Q: A tryptophan on one of the target's helices lies alongside a proline-bearing loop, and together they form part of the site for a nanobody. The target is an SGNH hydrolase-type esterase domain-containing protein from Actinomycetes.

Target sequence: MDSAHRESFDPDCIDDAVAAEWLSQLPWQRMVVVGDSVAEGVREPLDGYRNLGFADRIGEALAATRPGFAYRNLGVRGQRLAEIRSTQAAAALEFHPDVTMVVAGGNDVLVEAPDLERVRTELTELVTSFTARGIAVVTIGLFDLARSGLVPATYAEALAERMDQLDAITAEVATEAGAWHVDTHHHPRAADPAIYSSDRMHCNARGHAIAFAAIASSLAHLDV

Starting nanobody, numbered sequentially along the chain: EVQLVESGGGLVQPGGSLRLSCAASGRTSGFYFMGWYRQAPGKGRELVAGIKASRDTTGYADSVKGRFTISRDNAKNTLYLQMNSLRPEDTAVYYCAFLTPLSLILPGPGSAYWGQGTLVTVSS

This is the structural model for those sequences.
Amino acid sequence: MDSAHRESFDPDCIDDAVAAEWLSQLPWQRMVVVGDSVAEGVREPLDGYRNLGFADRIGEALAATRPGFAYRNLGVRGQRLAEIRSTQAAAALEFHPDVTMVVAGGNDVLVEAPDLERVRTELTELVTSFTARGIAVVTIGLFDLARSGLVPATYAEALAERMDQLDAITAEVATEAGAWHVDTHHHPRAADPAIYSSDRMHCNARGHAIAFAAIASSLAHLDV
Amino acid sequence: EVQLVESGGGLVQPGGSLRLSCAASGRTSGFYFMGWYRQAPGKGRELVAGIKASRDTTGYADSVKGRFTISRDNAKNTLYLQMNSLRPEDTAVYYCAFLTPLSLILPGPGSAYWGQGTLVTVSS
Repeated sequence: MDSAHRESFDPDCIDDAVAAEWLSQLPWQRMVVVGDSVAEGVREPLDGYRNLGFADRIGEALAATRPGFAYRNLGVRGQRLAEIRSTQAAAALEFHPDVTMVVAGGNDVLVEAPDLERVRTELTELVTSFTARGIAVVTIGLFDLARSGLVPATYAEALAERMDQLDAITAEVATEAGAWHVDTHHHPRAADPAIYSSDRMHCNARGHAIAFAAIASSLAHLDV
Repeated sequence: EVQLVESGGGLVQPGGSLRLSCAASGRTSGFYFMGWYRQAPGKGRELVAGIKASRDTTGYADSVKGRFTISRDNAKNTLYLQMNSLRPEDTAVYYCAFLTPLSLILPGPGSAYWGQGTLVTVSS
């Protein structure tokens, strides 16, 4: 069957075993994921690519070399930052993670008049609720949908600016809080239309495989 | 520093064969992917065949499966592409590339190395 062939052929992807080896030196034993549809792993299947979201694939890769590794993904499609804080943050803390992955803010900037100062405040509160307790935090940038050609030209420039601003804010919040930001927003494939689902918004399975590889590579270089 | 030099291109009739070589010089450890790409006139560069280093897993574009074979010789730091049953649509400049793990997140110099290209022309 051609499915395993395409991902193993794709130079933007890595094998699950390779990711496990790259992540084997990290000290984490308990990972929680919070966020929206991107954290949840909402995606369209794509022949030739493993059908699993990038966050869950990272959890698997960490678990592969750690007896008793604990993993939970609390991501829920459609949620904005305020909802993520009110419905996920307490459960995330009760899990007693030593690392939290945050993938959020997209829904906050897709509205008609986004409030970027509120986005910054909400992200800061979410990230610092973990870092103030000594929990490691990794924030994940969104790809660059607005420049993919899939968004109507009349809206593409405005959306690109909003998505650029979200990534910049997320990176700044991460830096100020002592967290790490993975810059998938500027990934070479970030605007490739072939990584998106037919809904012209969510990544397909290839987009998730590419994010998995980028995150694994980035985390492998952390000095923890 | 790594330099890649392709050779083995040329003019060949349809149905013929060529073997491309990509000789790497300098230190060549730390690559996760080595591959052959091609670019026909007026078209974008496309991946033709690749090897993922950790398990020597090979892969091929659909248009060349069963006709092309990628291989490497670690002792010589050389990547090969055996091209059989060549067709006019295989006419292109062929490039080899060696990619480091940094190419997975950081594009640009030092993350990927490319050769200068070798021309393959398939014409009756």

How do they meet?

A: The structures and outcomes here all come from prediction, and real binding may differ. The binder's Y32, F33 and L47 gather around target P11, its K52 hydrogen-bonds to the backbone of that stretch, and its P101 and L104 rest against target W22.

Q: Does L106T, in the binder's CDR3, strengthen its hold on the target?

A: Yes, it is predicted to strengthen binding, and the variant becomes the parent sequence. Neither side chain contacts the target consistently, and binder I105 loses its packing on target T184, so the contacts do not explain the gain.

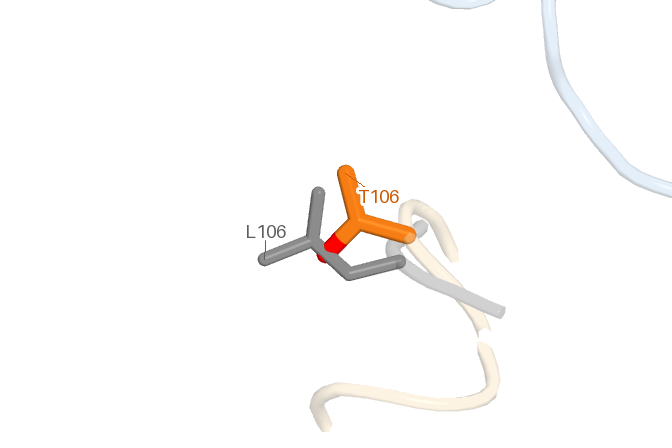
L106T, with no target residue near enough to draw; close-ups show old side chains in gray, new ones in orange and target residues in blue. Each close-up shows one of several predicted models, with close polar atoms joined by dashes; the text follows the consensus of the predictions, so the two can differ.

Q: Characterise the binding outcome of K52R in CDR2.

A: Predicted binding is greatly improved, and R52 is kept. Lysine hydrogen-bonds to the backbone of target E7, S8, D10 and C13, and arginine retains all but E7 in this model. Binder Y32 also shifts its packing from target P11 to W22. Arginine's broad, flat guanidinium group may suit this cluster of backbone carbonyls better than lysine's single amino group.

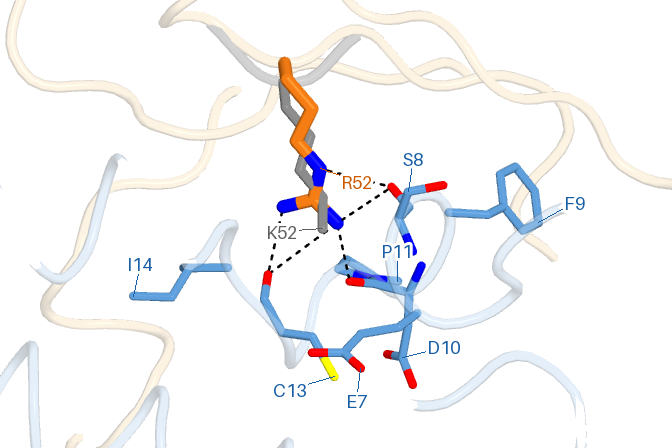
K52R beside the target stretch from E7 to I14.

Q: How does R55K+P101L+L104A+I105P alter the way the binder recognises the target?

A: Modelled recognition worsens sharply, and the pose shifts. In CDR2, K55 lacks arginine's salt bridge to target D15, which binder R52 takes up. In CDR3, L101 still meets target W22 but loses the backbone hydrogen bond to S217. A104 gives up leucine's packing on target D12, W22, A213 and S217 and its backbone bond to H187, while P105 leaves target A214. Stripping so much from CDR3 is a plausible cause, though no replacement is isolated.

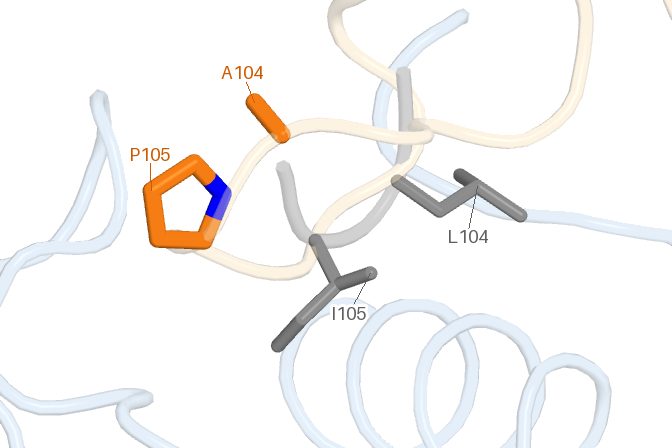
L104A and I105P, with the old binder laid onto the new pose and no target residue near enough to draw.

Q: Does S54G+G59R+L99Y+L102Y give the target a stronger partner than the parent sequence?

A: No, a much weaker one is predicted, with no reliable placement on the target. In the parent, CDR2's S54 grazes target D15 and V18, and G59 grazes F9. In CDR3, L99 brushes target P11 and L102 lies against H221. The larger side chains might crowd the interface, but there is no trustworthy structure to confirm that.

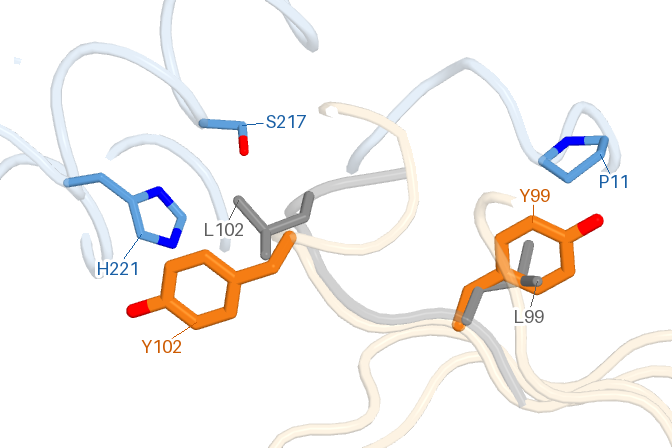
L102Y and L99Y laid onto the parent's pose, near target P11, S217 and H221.

Q: Does F33E+P101L tighten the binder's grip?

A: No, predicted binding gets far weaker, and no convincing pose emerges. CDR1's F33 normally covers target P11, where a charged glutamate would be a poor substitute for an aromatic ring. P101 sits against target W22 with a backbone bond to S217, and its rigidity may help shape CDR3. Either loss could be responsible.

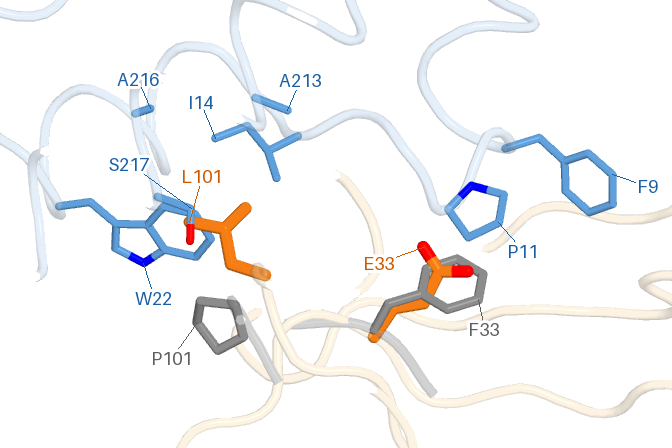
P101L and F33E laid onto the parent's pose, with target P11, W22 and S217 among the neighbours.

Q: What is the binding outcome of Y32F+R52V?

A: Binding is predicted to be severely impaired, with the binder's position left uncertain. The parent's Y32, in CDR1, hydrogen-bonds to the backbone of target P11 and packs against I14 and W22. Phenylalanine keeps the ring but lacks the hydroxyl, and valine cannot supply R52's bonds to the target backbone. Both remove hydrogen-bond donors, and their effects cannot be separated.

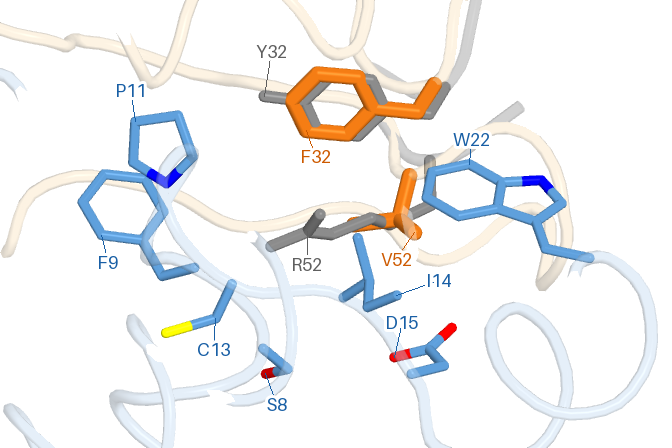
R52V and Y32F laid onto the parent's pose, near target S8, P11, C13, I14 and W22.

Q: How does R55S+S111A affect recognition?

A: Predicted recognition improves, and both replacements enter the parent sequence. Binder position 55 trades its salt bridge with target D15 for a glancing touch, and binder I105 loses contact with target A214. Position 111, in CDR3, has no consistent contact before or after. The contacts leave the gain unexplained, but the salt bridge appears dispensable.

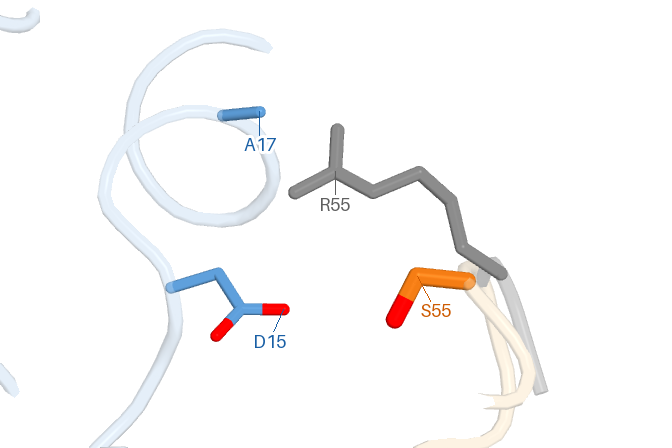
R55S beside target D15 and A17.

Q: Does S54V make a stronger partner for the target?

A: No, a roughly equivalent one in the prediction, so the parent sequence stays. Serine only skims target D15 and V18, whereas valine packs against V18. That small hydrophobic contact brings no clear benefit by itself.

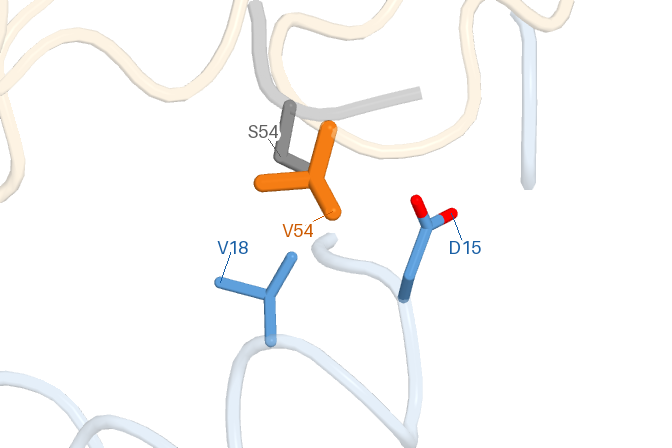
S54V beside target D15 and V18.

Q: Does S54V+L102R+I105V+P107S strengthen the hold?

A: Yes, stronger binding is expected, and this variant becomes the parent sequence. V54 again meets target V18. In CDR3, R102 only brushes target S217, as leucine does, while V105 packs on target A214 in place of isoleucine's S217 and S218. S107 has a lighter contact with target P188 than proline, and binder Y32 regains its packing on target P11. Since S54V alone changes little, the gain probably involves the CDR3 replacements, individually or in combination.

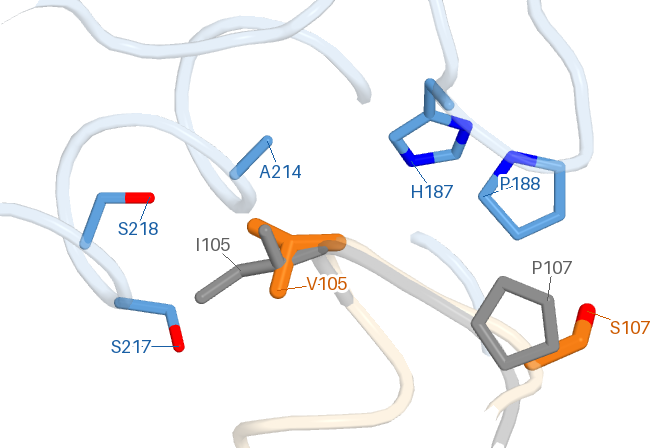
I105V and P107S near target H187, P188, A214, S217 and S218.

Q: Characterise the effect of S55H+S107F on binding.

A: Computed binding is heavily impaired. In the current parent, S55 hydrogen-bonds to target D15, whereas histidine makes no lasting contact. F107 packs more fully on target P188 than serine does, yet the variant still falls well behind. The lost bond or the added bulk could be to blame.

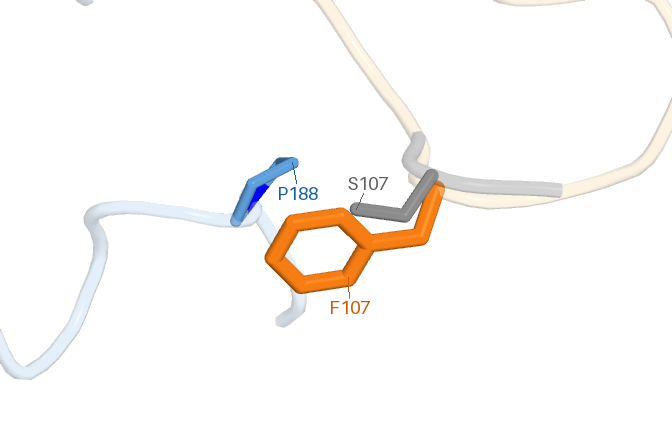
S107F next to target P188.

Q: How does R52W+T106R change recognition of the target?

A: It is predicted to worsen greatly. The parent's R52 bonds to the backbone of target E7, S8, D10 and C13, while tryptophan merely lies against S8 and F9. Binder A61 picks up target F9, but Y32 loses its packing on target P11 and I14, and S55 its bond to target D15. Position 106 skims target P188 either way, so position 52 is the likelier cause.

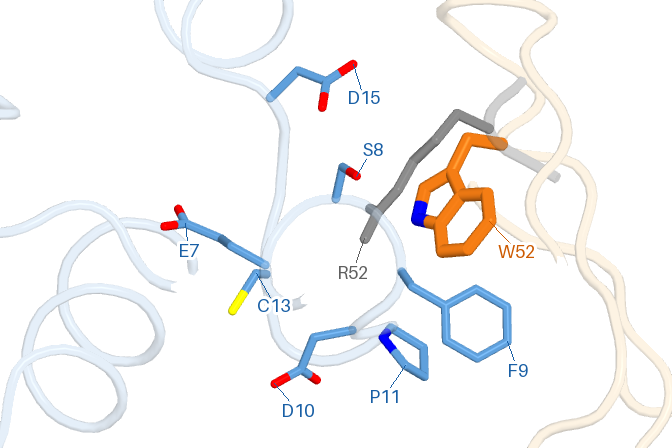
R52W beside target E7, S8, F9, D10 and C13.

Q: Is R52L+G59L a stronger partner than the parent sequence?

A: No, the prediction is a far weaker one, in a different pose. L52 abandons arginine's backbone bonds and lands on target T128, E176 and A177. Position 59 goes from grazing target F9 to packing on T128. These contacts probably reflect a binder that has lost its anchor.

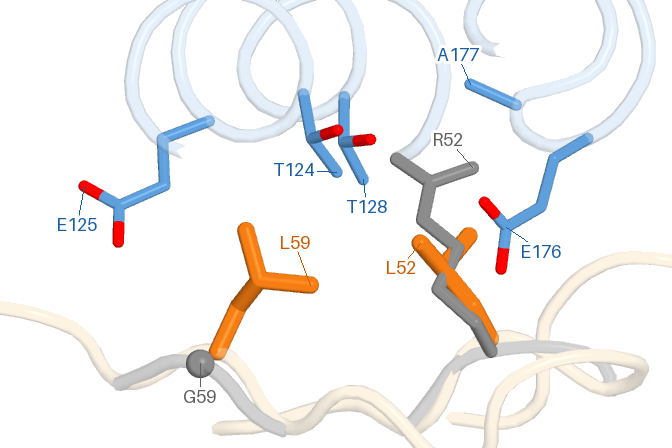
R52L and G59L, with the old binder laid onto the new pose, near target T128, E176 and A177.

Q: Does R52L alone strengthen binding?

A: No, modelled binding gets much weaker. Leucine keeps the packing on target S8 but loses the hydrogen bonds to E7, S8, D10 and C13. With this replacement isolated, the inference is firmer: hydrophobic bulk cannot stand in for a charged donor that reaches the target's backbone.

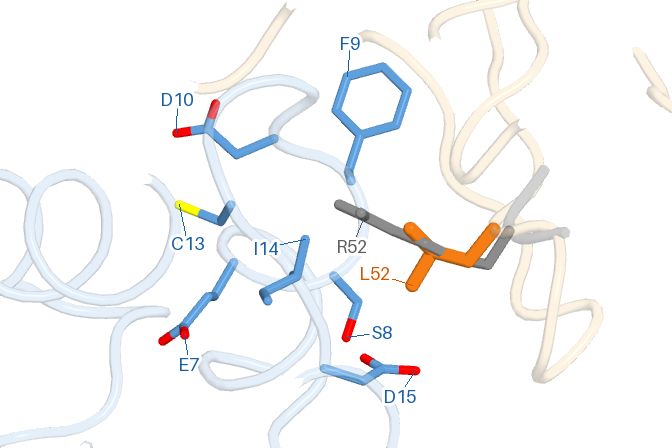
R52L beside target E7, S8, D10 and C13.

Q: What does Y32L+F33L+L104Y+S107V do to binding?

A: Predicted binding is badly impaired, and no dependable pose is found. The leucines remove CDR1's aromatic rings from around target P11, along with Y32's hydrogen bond. Tyrosine may be too large for L104's place among target D12, I14, W22, A213 and S217, while valine replaces a serine that hardly reaches target P188. The damage cannot be assigned to any one of them.

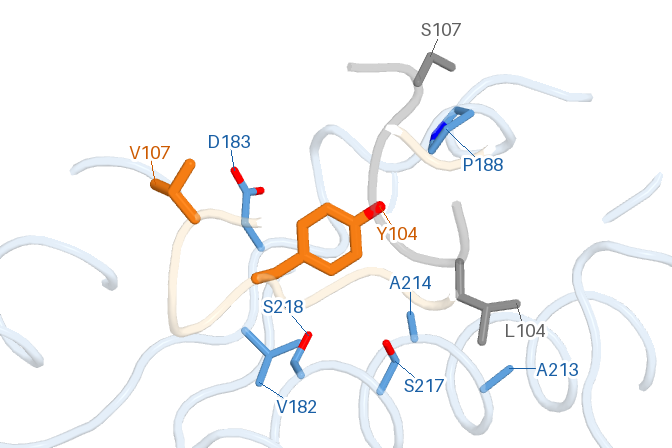
L104Y and S107V laid onto the parent's pose, near target P188, A213, A214 and S217.

Q: Which design comes out best overall?

A: The variant that adds S54V+L102R+I105V+P107S to the earlier L106T, K52R and R55S+S111A. It is predicted to bind far better than the starting nanobody, with a confidently modelled interface.

Final sequence: EVQLVESGGGLVQPGGSLRLSCAASGRTSGFYFMGWYRQAPGKGRELVAGIRAVSDTTGYADSVKGRFTISRDNAKNTLYLQMNSLRPEDTAVYYCAFLTPRSLVTSGPGAAYWGQGTLVTVSS

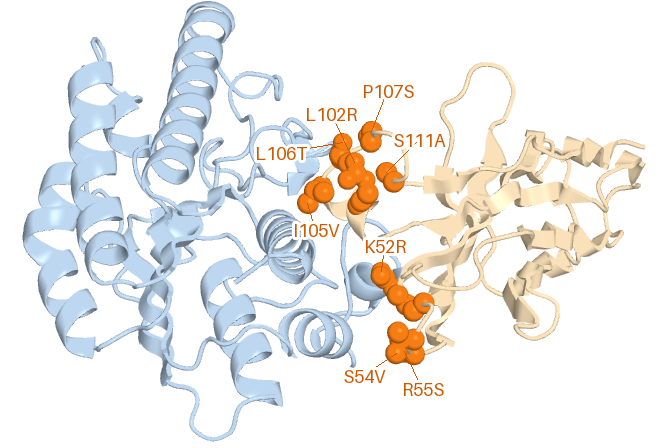
The whole final complex, with the target pale blue, the binder pale orange and side chains that differ from the start as orange spheres.

Q: What does this target want from a binder?

A: Most clearly, the predictions favor arginine at binder position 52, donating hydrogen bonds to the backbone of target E7, S8, D10 and C13. Lysine does much less well, and every variant with a hydrophobic residue there fares poorly.

They also favor keeping aromatic Y32 and F33, with framework L47, around target P11. Rigid P101 and aliphatic L104 cover target W22 and use their backbones to bond to target S217 and H187, respectively. The evidence for Y32, F33, P101 and L104 comes from combined replacements, and L47 is never varied.

At the edges, the best design uses small side chains: V54 on target V18, S55 bonded to target D15 and V105 on target A214. The predictions argue against removing the donors at binder positions 32 and 52, putting a charge at 33, or markedly shrinking or enlarging 104. Extra packing at the rim does not by itself promise better predicted binding.